Biochemist: The target is sarcosine oxidase subunit gamma from a Gammaproteobacteria bacterium, possibly just one domain. The site mixes prolines and aromatic rings with charged side chains, so how does a binder cover the greasy parts while accommodating the charges?

Target: MIKLEIVRMSNDFLVASQRPSEGKTRSPLADAEKPPVTIDPGVIVTEMTTLGFLVVRAKSEQWAGIETALDCNLPIVPLSSLVHGELCIRWMSPTEWLVTLPAESLIDLEIKLREKGGGQIAVVDNSGGFVCIHLYGPAAELVIRKSTSYDIHSSNFPLNKVVSTTFAQSQAFLRRIGDLRFELIFRRSFADYIWRWLLDASMEYGLRLD

Starting 78-residue minibinder: RRRLRPRTEEEAYQFYYELMEDLFFDRDDDGDDGFGRLIEEVENALRQALNETGDPEEAMNRFLRNPKFQELRRRLQR

The predicted pose of the binder on its target:
């Protein structure tokens, strides 16, 4: 009853009540307040705008099938992550992982996970709910330290460790991805607040949004 | 319910992983993941008990009484 308007430019309406592919969610940072221009920024922020996000839950009986679908091991050490090509898998709990990959590959991986992992796994596409940014530069650690009480010294927060923490007055997943490079994943609804926090926290160092 | 008698360090960890899997899989949790740091502490408590006792069965008994593990169980109950 609803798709007639799409096909014929005529008045029809009820299929329109659900529009599964009617448009990509635009990043909330696309229209974000731009930082002042600076020659030597202490912090550079890059939004990862082409990622898909999957949440996977499974008991150990299904892990071998899931690992076949991923073509890599699941990280099982608490708070660890694994990078495999463009795929990143983050341990969230004993039975839950957050997976990022190129958005165009998400549907194929989801199908493969269900096929190889079996009917007792849960796979949820959360791509519209999260934002991922990278923060890097000579002052990146200083800005992170202003933003969280979590001890990010490299002896406690090594490469690929990922923690859920209060970041400013919000919640975020924080991961070390290089010496002075960090990944921050947070709910889309907090993006404007977190961006304004980063502008303020970076003021004395200079911030550039790439 | 079941008697827990690991004979090796590997069996103690296997029991631990099965226990943690059972505690977490059936939760109807909408993404409150404040458990990650507590889980890290709980796993360290088992490792410490194994190192201190050298006896997997005694280590598991100490672990099951550990205050951090008891806190985890309490927070998971509904």
């Amino acid at each position: 009853m609803i798709k007639l308007e799409i096909v014929r430019m005529s008045n029809d309406f009820l299929v329109a009540s659900q529009r599964p592919s009617e448009g990509k969610t635009r990043s909330p940072l696309a229209d974000a307040e731009k930082p002042p221009v600076t020659i030597d920024p202490g912090v550079i922020v890059t939004e990862m705008t082409t990622l898909g996000f999957l949440v996977v839950r499974a008991k150990s009986e299904q892990w071998a099938g899931i690992e076949t679908a991923l073509d890599c091991n699941l990280p099982i050490v608490p708070l660890s992550s694994l990078v495999h090509g463009e795929l990143c898998i983050r341990w969230m709990s004993p039975t839950e992982w957050l997976v990022t990959l190129p958005a165009e590959s998400l549907i194929d991986l989801e199908i493969k996970l269900r096929e190889k992992g079996g009917g007792q796994i849960a796979v949820v596409d959360n791509s519209g709910g999260f934002v991922c940014i990278h923060l890097y530069g000579p002052a990146a650690e200083l800005v992170i330290r202003k933003s969280t009480s979590y001890d990010i010294h490299s002896s406690n927060f090594p490469l690929n460790k990922v923690v859920s923490t209060t970041f400013a007055q919000s919640q975020a997943f924080l991961r070390r991805i290089g010496d002075l490079r960090f990944e921050l994943i947070f709910r889309r609804s907090f993006a404007d607040y977190i961006w304004r926090w980063l502008l303020d926290a970076s003021m004395e160092y200079g911030l550039r949004l790439d | 319910r079941r008697r827990l008698r690991p004979r090796t360090e590997e069996e103690a960890y296997q029991f631990y992983y099965e226990l943690m899997e059972d505690l977490f899989f059936d939760r109807d949790d909408d993404g409150d993941d404040g458990f990650g740091r507590l889980i890290e502490e709980v796993e360290n408590a088992l490792r410490q008990a194994l190192n201190e006792t050298g006896d997997p069965e005694e280590a598991m008994n100490r672990f099951l009484r550990n205050p951090k593990f008891q806190e985890l169980r309490r927070r998971l109950q509904r």

Structural biologist: Every structure and outcome here is computed, with no affinity measured. In the starting model, the binder's first two helices and the loop between them form the interface.

Biochemist: Does M20W improve predicted binding?

Structural biologist: No, it makes it much worse. Met20, in the binder's first helix, rests against target Pro94. With tryptophan, no reliable complex emerges, perhaps because the rigid ring cannot fit where a flexible chain did.

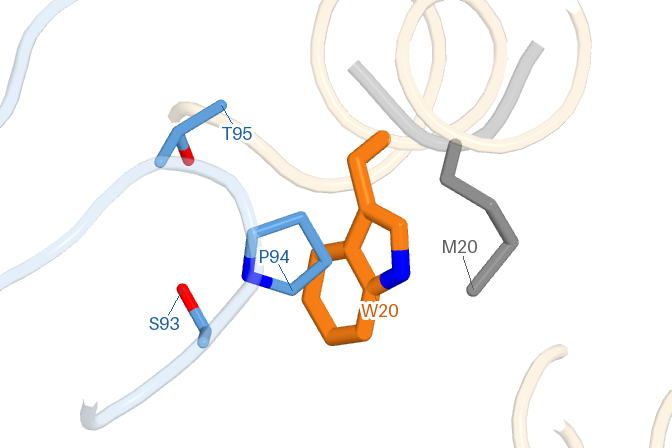
M20W beside target Ser93, Pro94 and Thr95, with the old side chain gray, the new one orange and target residues blue. Each close-up shows one of several predicted models, with close polar atoms joined by dashes; the text goes by what most predictions agree on, which may be fewer bonds.

Biochemist: What does D32Y do?

Structural biologist: It strengthens predicted binding and becomes the current lead. The binder's loop residue Asp32 had no consistent partner. Tyrosine lies against target Gln171, Ala172, Phe173 and Arg187, hydrogen-bonding to the Gln171 and Arg187 backbones and, through its own backbone, to Ser164. The loop appears anchored: binder Asp30 gains a salt bridge to target Arg187, and binder Gly31 a backbone hydrogen bond to Ser164.

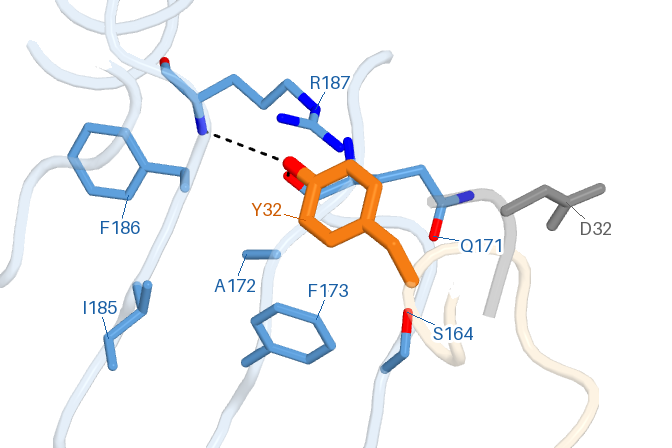
D32Y near target Ser164, Gln171, Phe173 and Arg187, with the old binder overlaid on the new pose.

Biochemist: Is the I39F variant predicted to be the better binder?

Structural biologist: No, far worse. Ile39, in the binder's second helix, meets target Pro78, Trp91 and Pro94. Phenylalanine keeps those partners, but the new Asp30 and Gly31 links vanish, and binder Arg27 trades a backbone hydrogen bond to target Arg57 for an encounter of like charges. The ring may disturb how the binder sits.

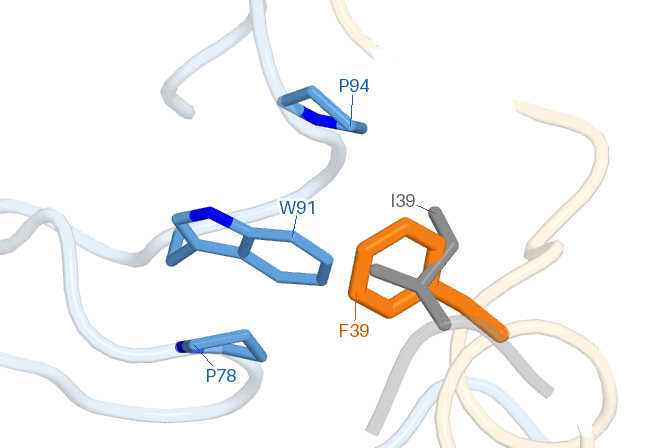
I39F with target Pro78, Trp91 and Pro94.

Biochemist: Would G36Q change how the binder is expected to bind?

Structural biologist: Yes, it is expected to bind much more weakly. Gly36, in the second helix, only grazes target Leu79 and Trp91. Glutamine contacts both and hydrogen-bonds to the target's Met92 and Ser164 backbones, but the binder moves and loses loop bonds to Ser164 and Arg187. Glycine probably permits a close approach.

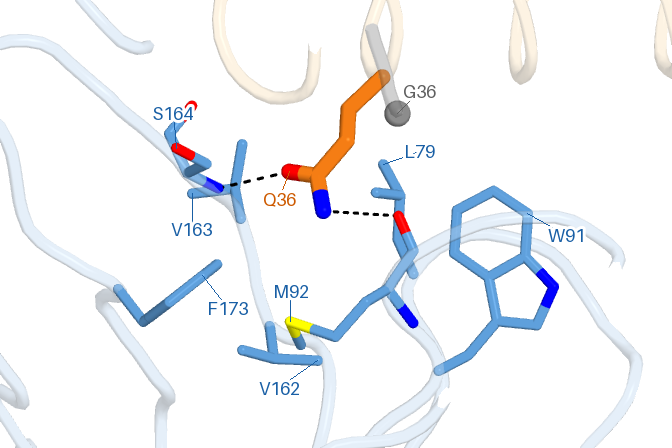
G36Q among target Leu79, Trp91, Met92 and Ser164.

Biochemist: Is weaker binding predicted with F24D?

Structural biologist: Yes, it is predicted to be far weaker. Phe24, in the first helix, covers target Pro94. Aspartate finds no lasting partner and the binder docks differently, plausibly because a short carboxylate cannot replace an aromatic face against proline.

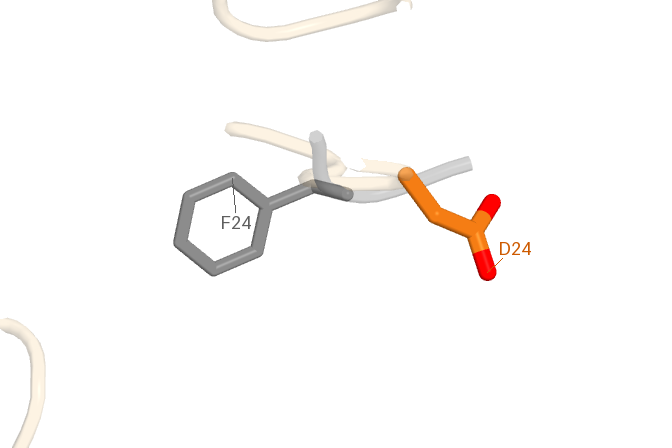
F24D, with the old binder overlaid on the new pose and no target residue near enough to draw.

Biochemist: Is predicted binding lower or higher after D22K, F24H, F25M and G36E together?

Structural biologist: Much lower, with no credible docking. Binder Asp22 skimmed target Lys59, so lysine could bring repulsion. The other replacements alter Phe24 over target Pro94, Gly36 near target Trp91, and the binder's loop residue Phe25 against target Ala58, Lys59 and Thr95. Blame cannot be apportioned.

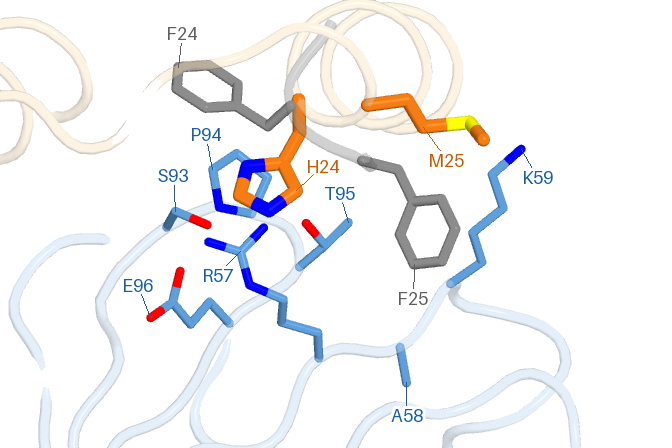
F25M and F24H on the earlier pose, near target Ala58, Lys59, Pro94 and Thr95.

Biochemist: Does E21M improve predicted binding?

Structural biologist: No, it is far worse. Glu21, in the first helix, lies along target Lys59, Ser60 and Thr95, hydrogen-bonding to Ser60's side chain and backbone. Methionine offers similar length without the carboxylate and yields no dependable complex, suggesting those bonds matter.

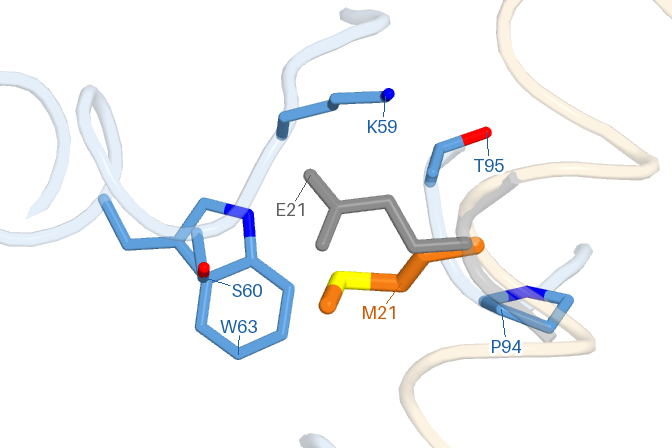
E21M near target Lys59, Ser60 and Thr95.

Biochemist: What does D29Q do?

Structural biologist: It weakens predicted binding. Either side chain at this loop position just brushes target Glu96, so direct contacts explain little. Binder Gly31 loses its bond to target Ser164, hinting at a changed loop shape.

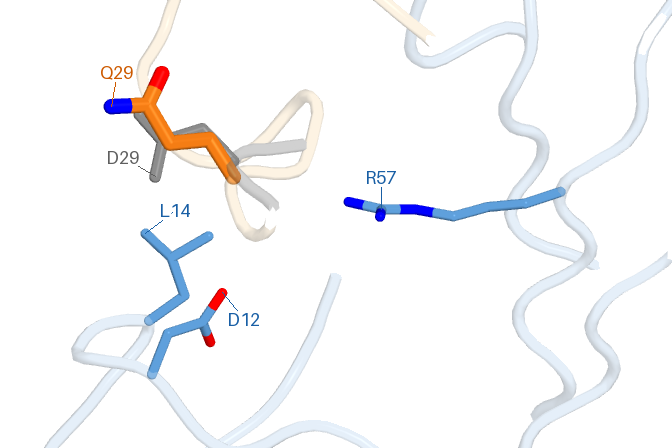
D29Q with target Asp12, Leu14 and Arg57.

Biochemist: Is I39M predicted to bind better?

Structural biologist: No, far worse. Methionine keeps target Trp91 and Pro94 but loses Pro78. The binder shifts, giving up loop hydrogen bonds to target Ser164 and Arg187. Taken with phenylalanine, this suggests that isoleucine's compact, branched shape matters beyond hydrophobicity.

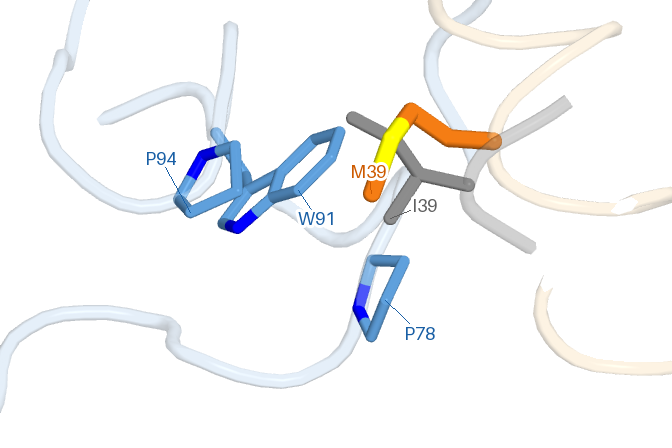
I39M with target Pro78, Trp91 and Pro94.

Biochemist: Would E43Y make a difference in the model?

Structural biologist: Yes, it is predicted to bind more strongly and becomes the current lead, retaining D32Y. Glu43, in the second helix, touched target Pro78. Tyrosine also reaches Val77, and its ring probably suits that nonpolar patch better than a charge. Binder Tyr17 gains contact with target Trp63 and Ile76, although binder Arg27 and Tyr32 lose some hydrogen bonds.

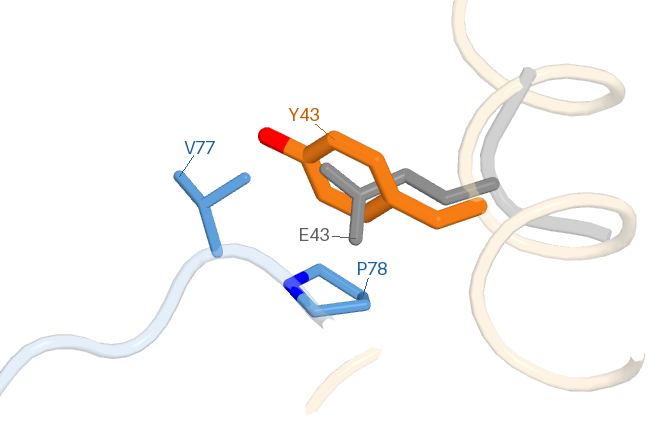
E43Y beside target Val77 and Pro78.

Biochemist: Is weaker binding expected from F24D on this lead?

Structural biologist: Yes, it is expected to be much weaker. Here binder Phe24 both covers target Pro94 and hydrogen-bonds through its backbone to target Arg57. Aspartate leaves no trustworthy pose, so Tyr43 apparently cannot compensate.

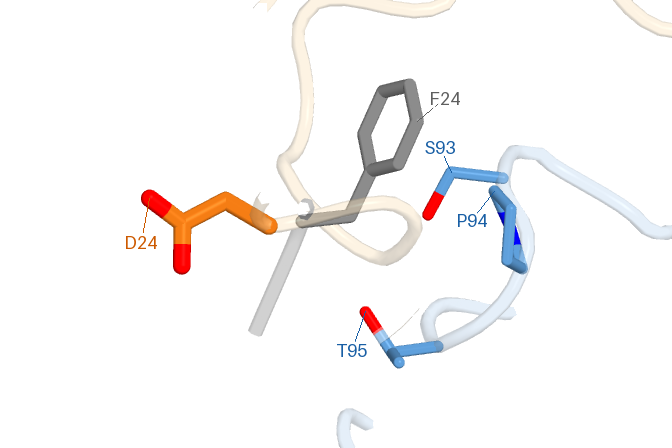
F24D on the earlier pose, beside target Ser93, Pro94 and Thr95.

Biochemist: Is predicted binding lower or higher after F24I, F25Q, G36F and Y43E?

Structural biologist: Far lower, without a convincing complex. The binder loses the rings that met target Pro94, the Ala58 and Lys59 loop, and Val77, while adding bulk near target Trp91. Any of these could contribute.

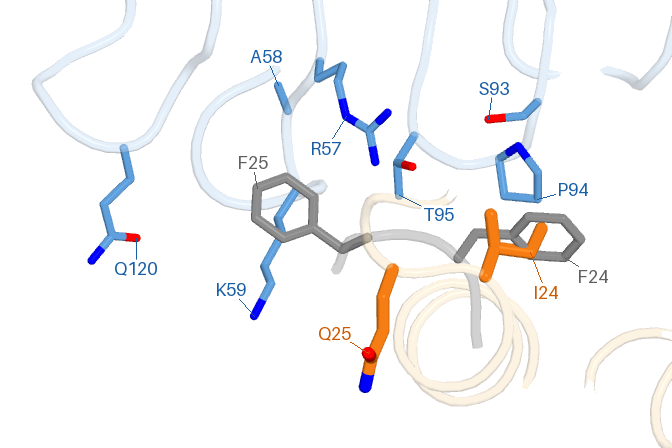
F25Q and F24I on the earlier pose, near target Arg57, Ala58, Lys59 and Pro94.

Biochemist: Do R2A, Y17I, R37L and Q77L together improve predicted binding?

Structural biologist: Yes, and all four carry forward in the current lead. Binder positions 2 and 77 have no regular target partners before or after. Ile17, in the first helix, keeps target Trp63 but drops Ile76. Leu37, in the second, keeps target Tyr150 but drops Val163. Binder Phe25 gains contact with target Arg57. The contacts don't clearly explain the gain, and no single replacement can claim it.

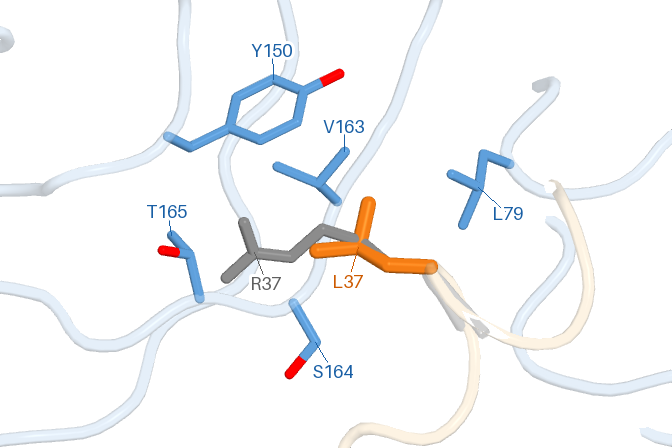
R37L near target Leu79, Tyr150 and Val163.

Biochemist: What do Y16W, M20I, E21D and F24I do?

Structural biologist: They greatly weaken predicted binding, leaving the placement uncertain. All lie in the binder's first helix, where Tyr16 grazed target Pro78, and Met20 and Phe24 covered target Pro94. Asp21 might fall short of target Ser60, but the effects are inseparable.

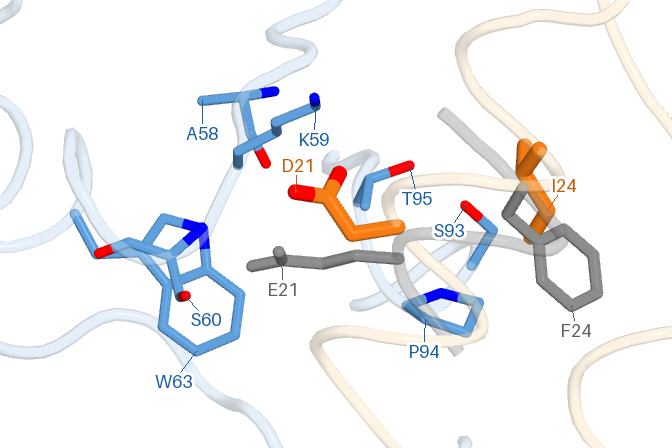
E21D and F24I on the earlier pose, near target Lys59, Ser60 and Pro94.

Biochemist: Is D33G predicted to bind better?

Structural biologist: No, comparably, so the current lead stays. The binder shifts, but neither residue at this loop position holds on to the target, which may explain the tolerance.

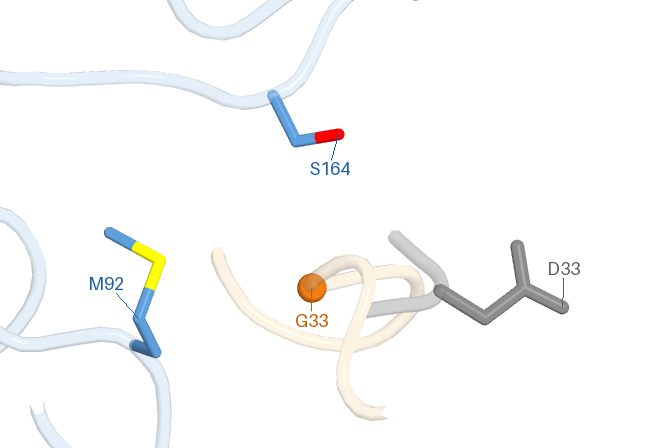
D33G near target Met92 and Ser164.

Biochemist: Would F24D, F25E, L38K and I39F change expected binding?

Structural biologist: Yes, it becomes far weaker. The binder moves, and the new carboxylates engage nothing consistently, abandoning the phenylalanines' contacts around target Pro94 and Arg57. Of Ile39's target partners, Phe39 keeps only Pro94, while binder position 38 remains uninvolved. F24D and I39F each fared badly alone, so this says little about the others.

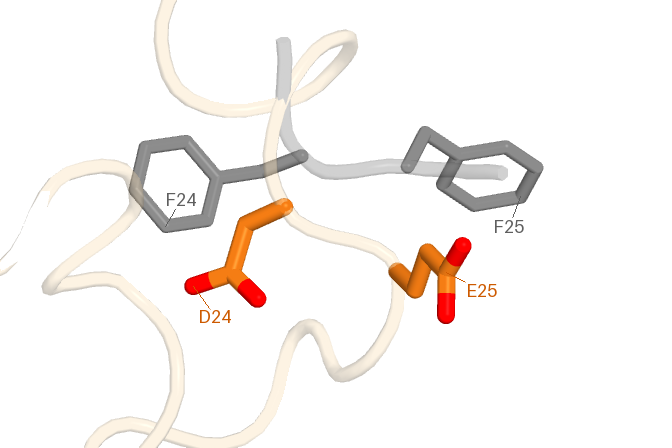
F25E and F24D, with the old binder overlaid on the new pose and no target residue near enough to draw.

Biochemist: Is weaker binding predicted with L37F?

Structural biologist: No, comparable binding is predicted, and leucine stays. Phenylalanine adds target Leu79 and Val163 to the Tyr150 contact, while binder Phe25 loses its backbone hydrogen bond to target Arg57. Gain and loss may cancel.

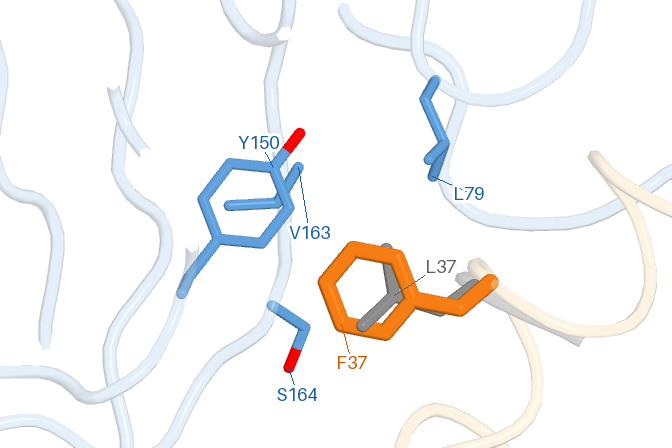
L37F with target Leu79, Tyr150 and Val163.

Biochemist: Is predicted binding lower or higher after F24D on the current lead?

Structural biologist: Much lower again. Without the binder's ring over target Pro94, no reliable arrangement appears, which points to a lasting need for nonpolar cover there.

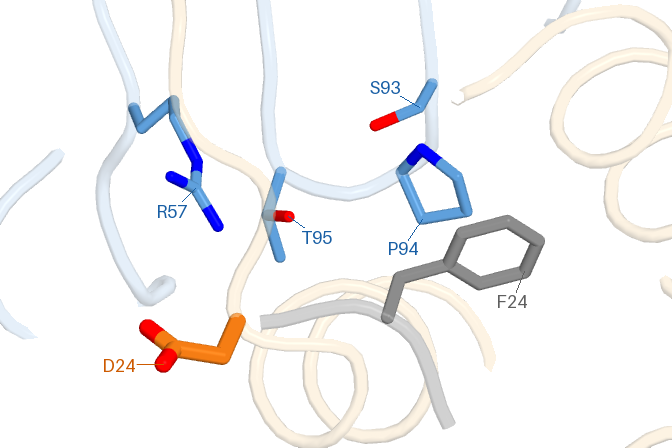
F24D on the earlier pose, near target Arg57, Ser93, Pro94 and Thr95.

Biochemist: Which design comes out best?

Structural biologist: The one carrying R2A, Y17I, D32Y, R37L, E43Y and Q77L. It is predicted to bind far better than the start, with a confidently modelled interface.

Final design: RARLRPRTEEEAYQFYIELMEDLFFDRDDDGYDGFGLLIEEVYNALRQALNETGDPEEAMNRFLRNPKFQELRRRLLR

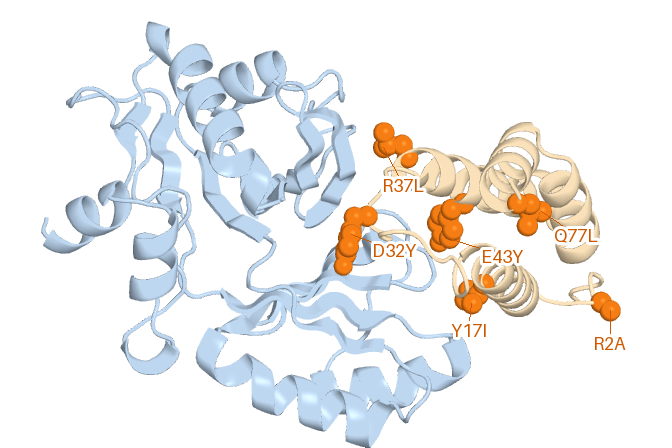
The final complex, with the target pale blue, the binder pale orange and side chains that differ from the start as orange spheres.

Biochemist: So what does this target want from a binder?

Structural biologist: The predictions favor nonpolar cover around target Pro94, supplied by the binder's flexible Met20, aromatic Phe24 and branched Ile39. Beside these, binder Glu21 hydrogen-bonds to target Ser60, and binder Phe25 lies along target Arg57 to Lys59.

Further out, they favor binder Tyr43 over target Val77 and Pro78. Binder Ile17 meets target Trp63, leucine or phenylalanine at binder position 37 meets target Tyr150, and binder Glu40 pairs with target Lys161. Tyrosine at binder position 32 helped when introduced, though its contacts are not evident in the final model.

On the binder, they argue against aspartate at 24, tryptophan at 20, losing the carboxylate at 21, glutamine at 29 or in place of Gly36, and longer side chains at 39. Extra contacts bring no predicted benefit here when they displace the rest of the interface.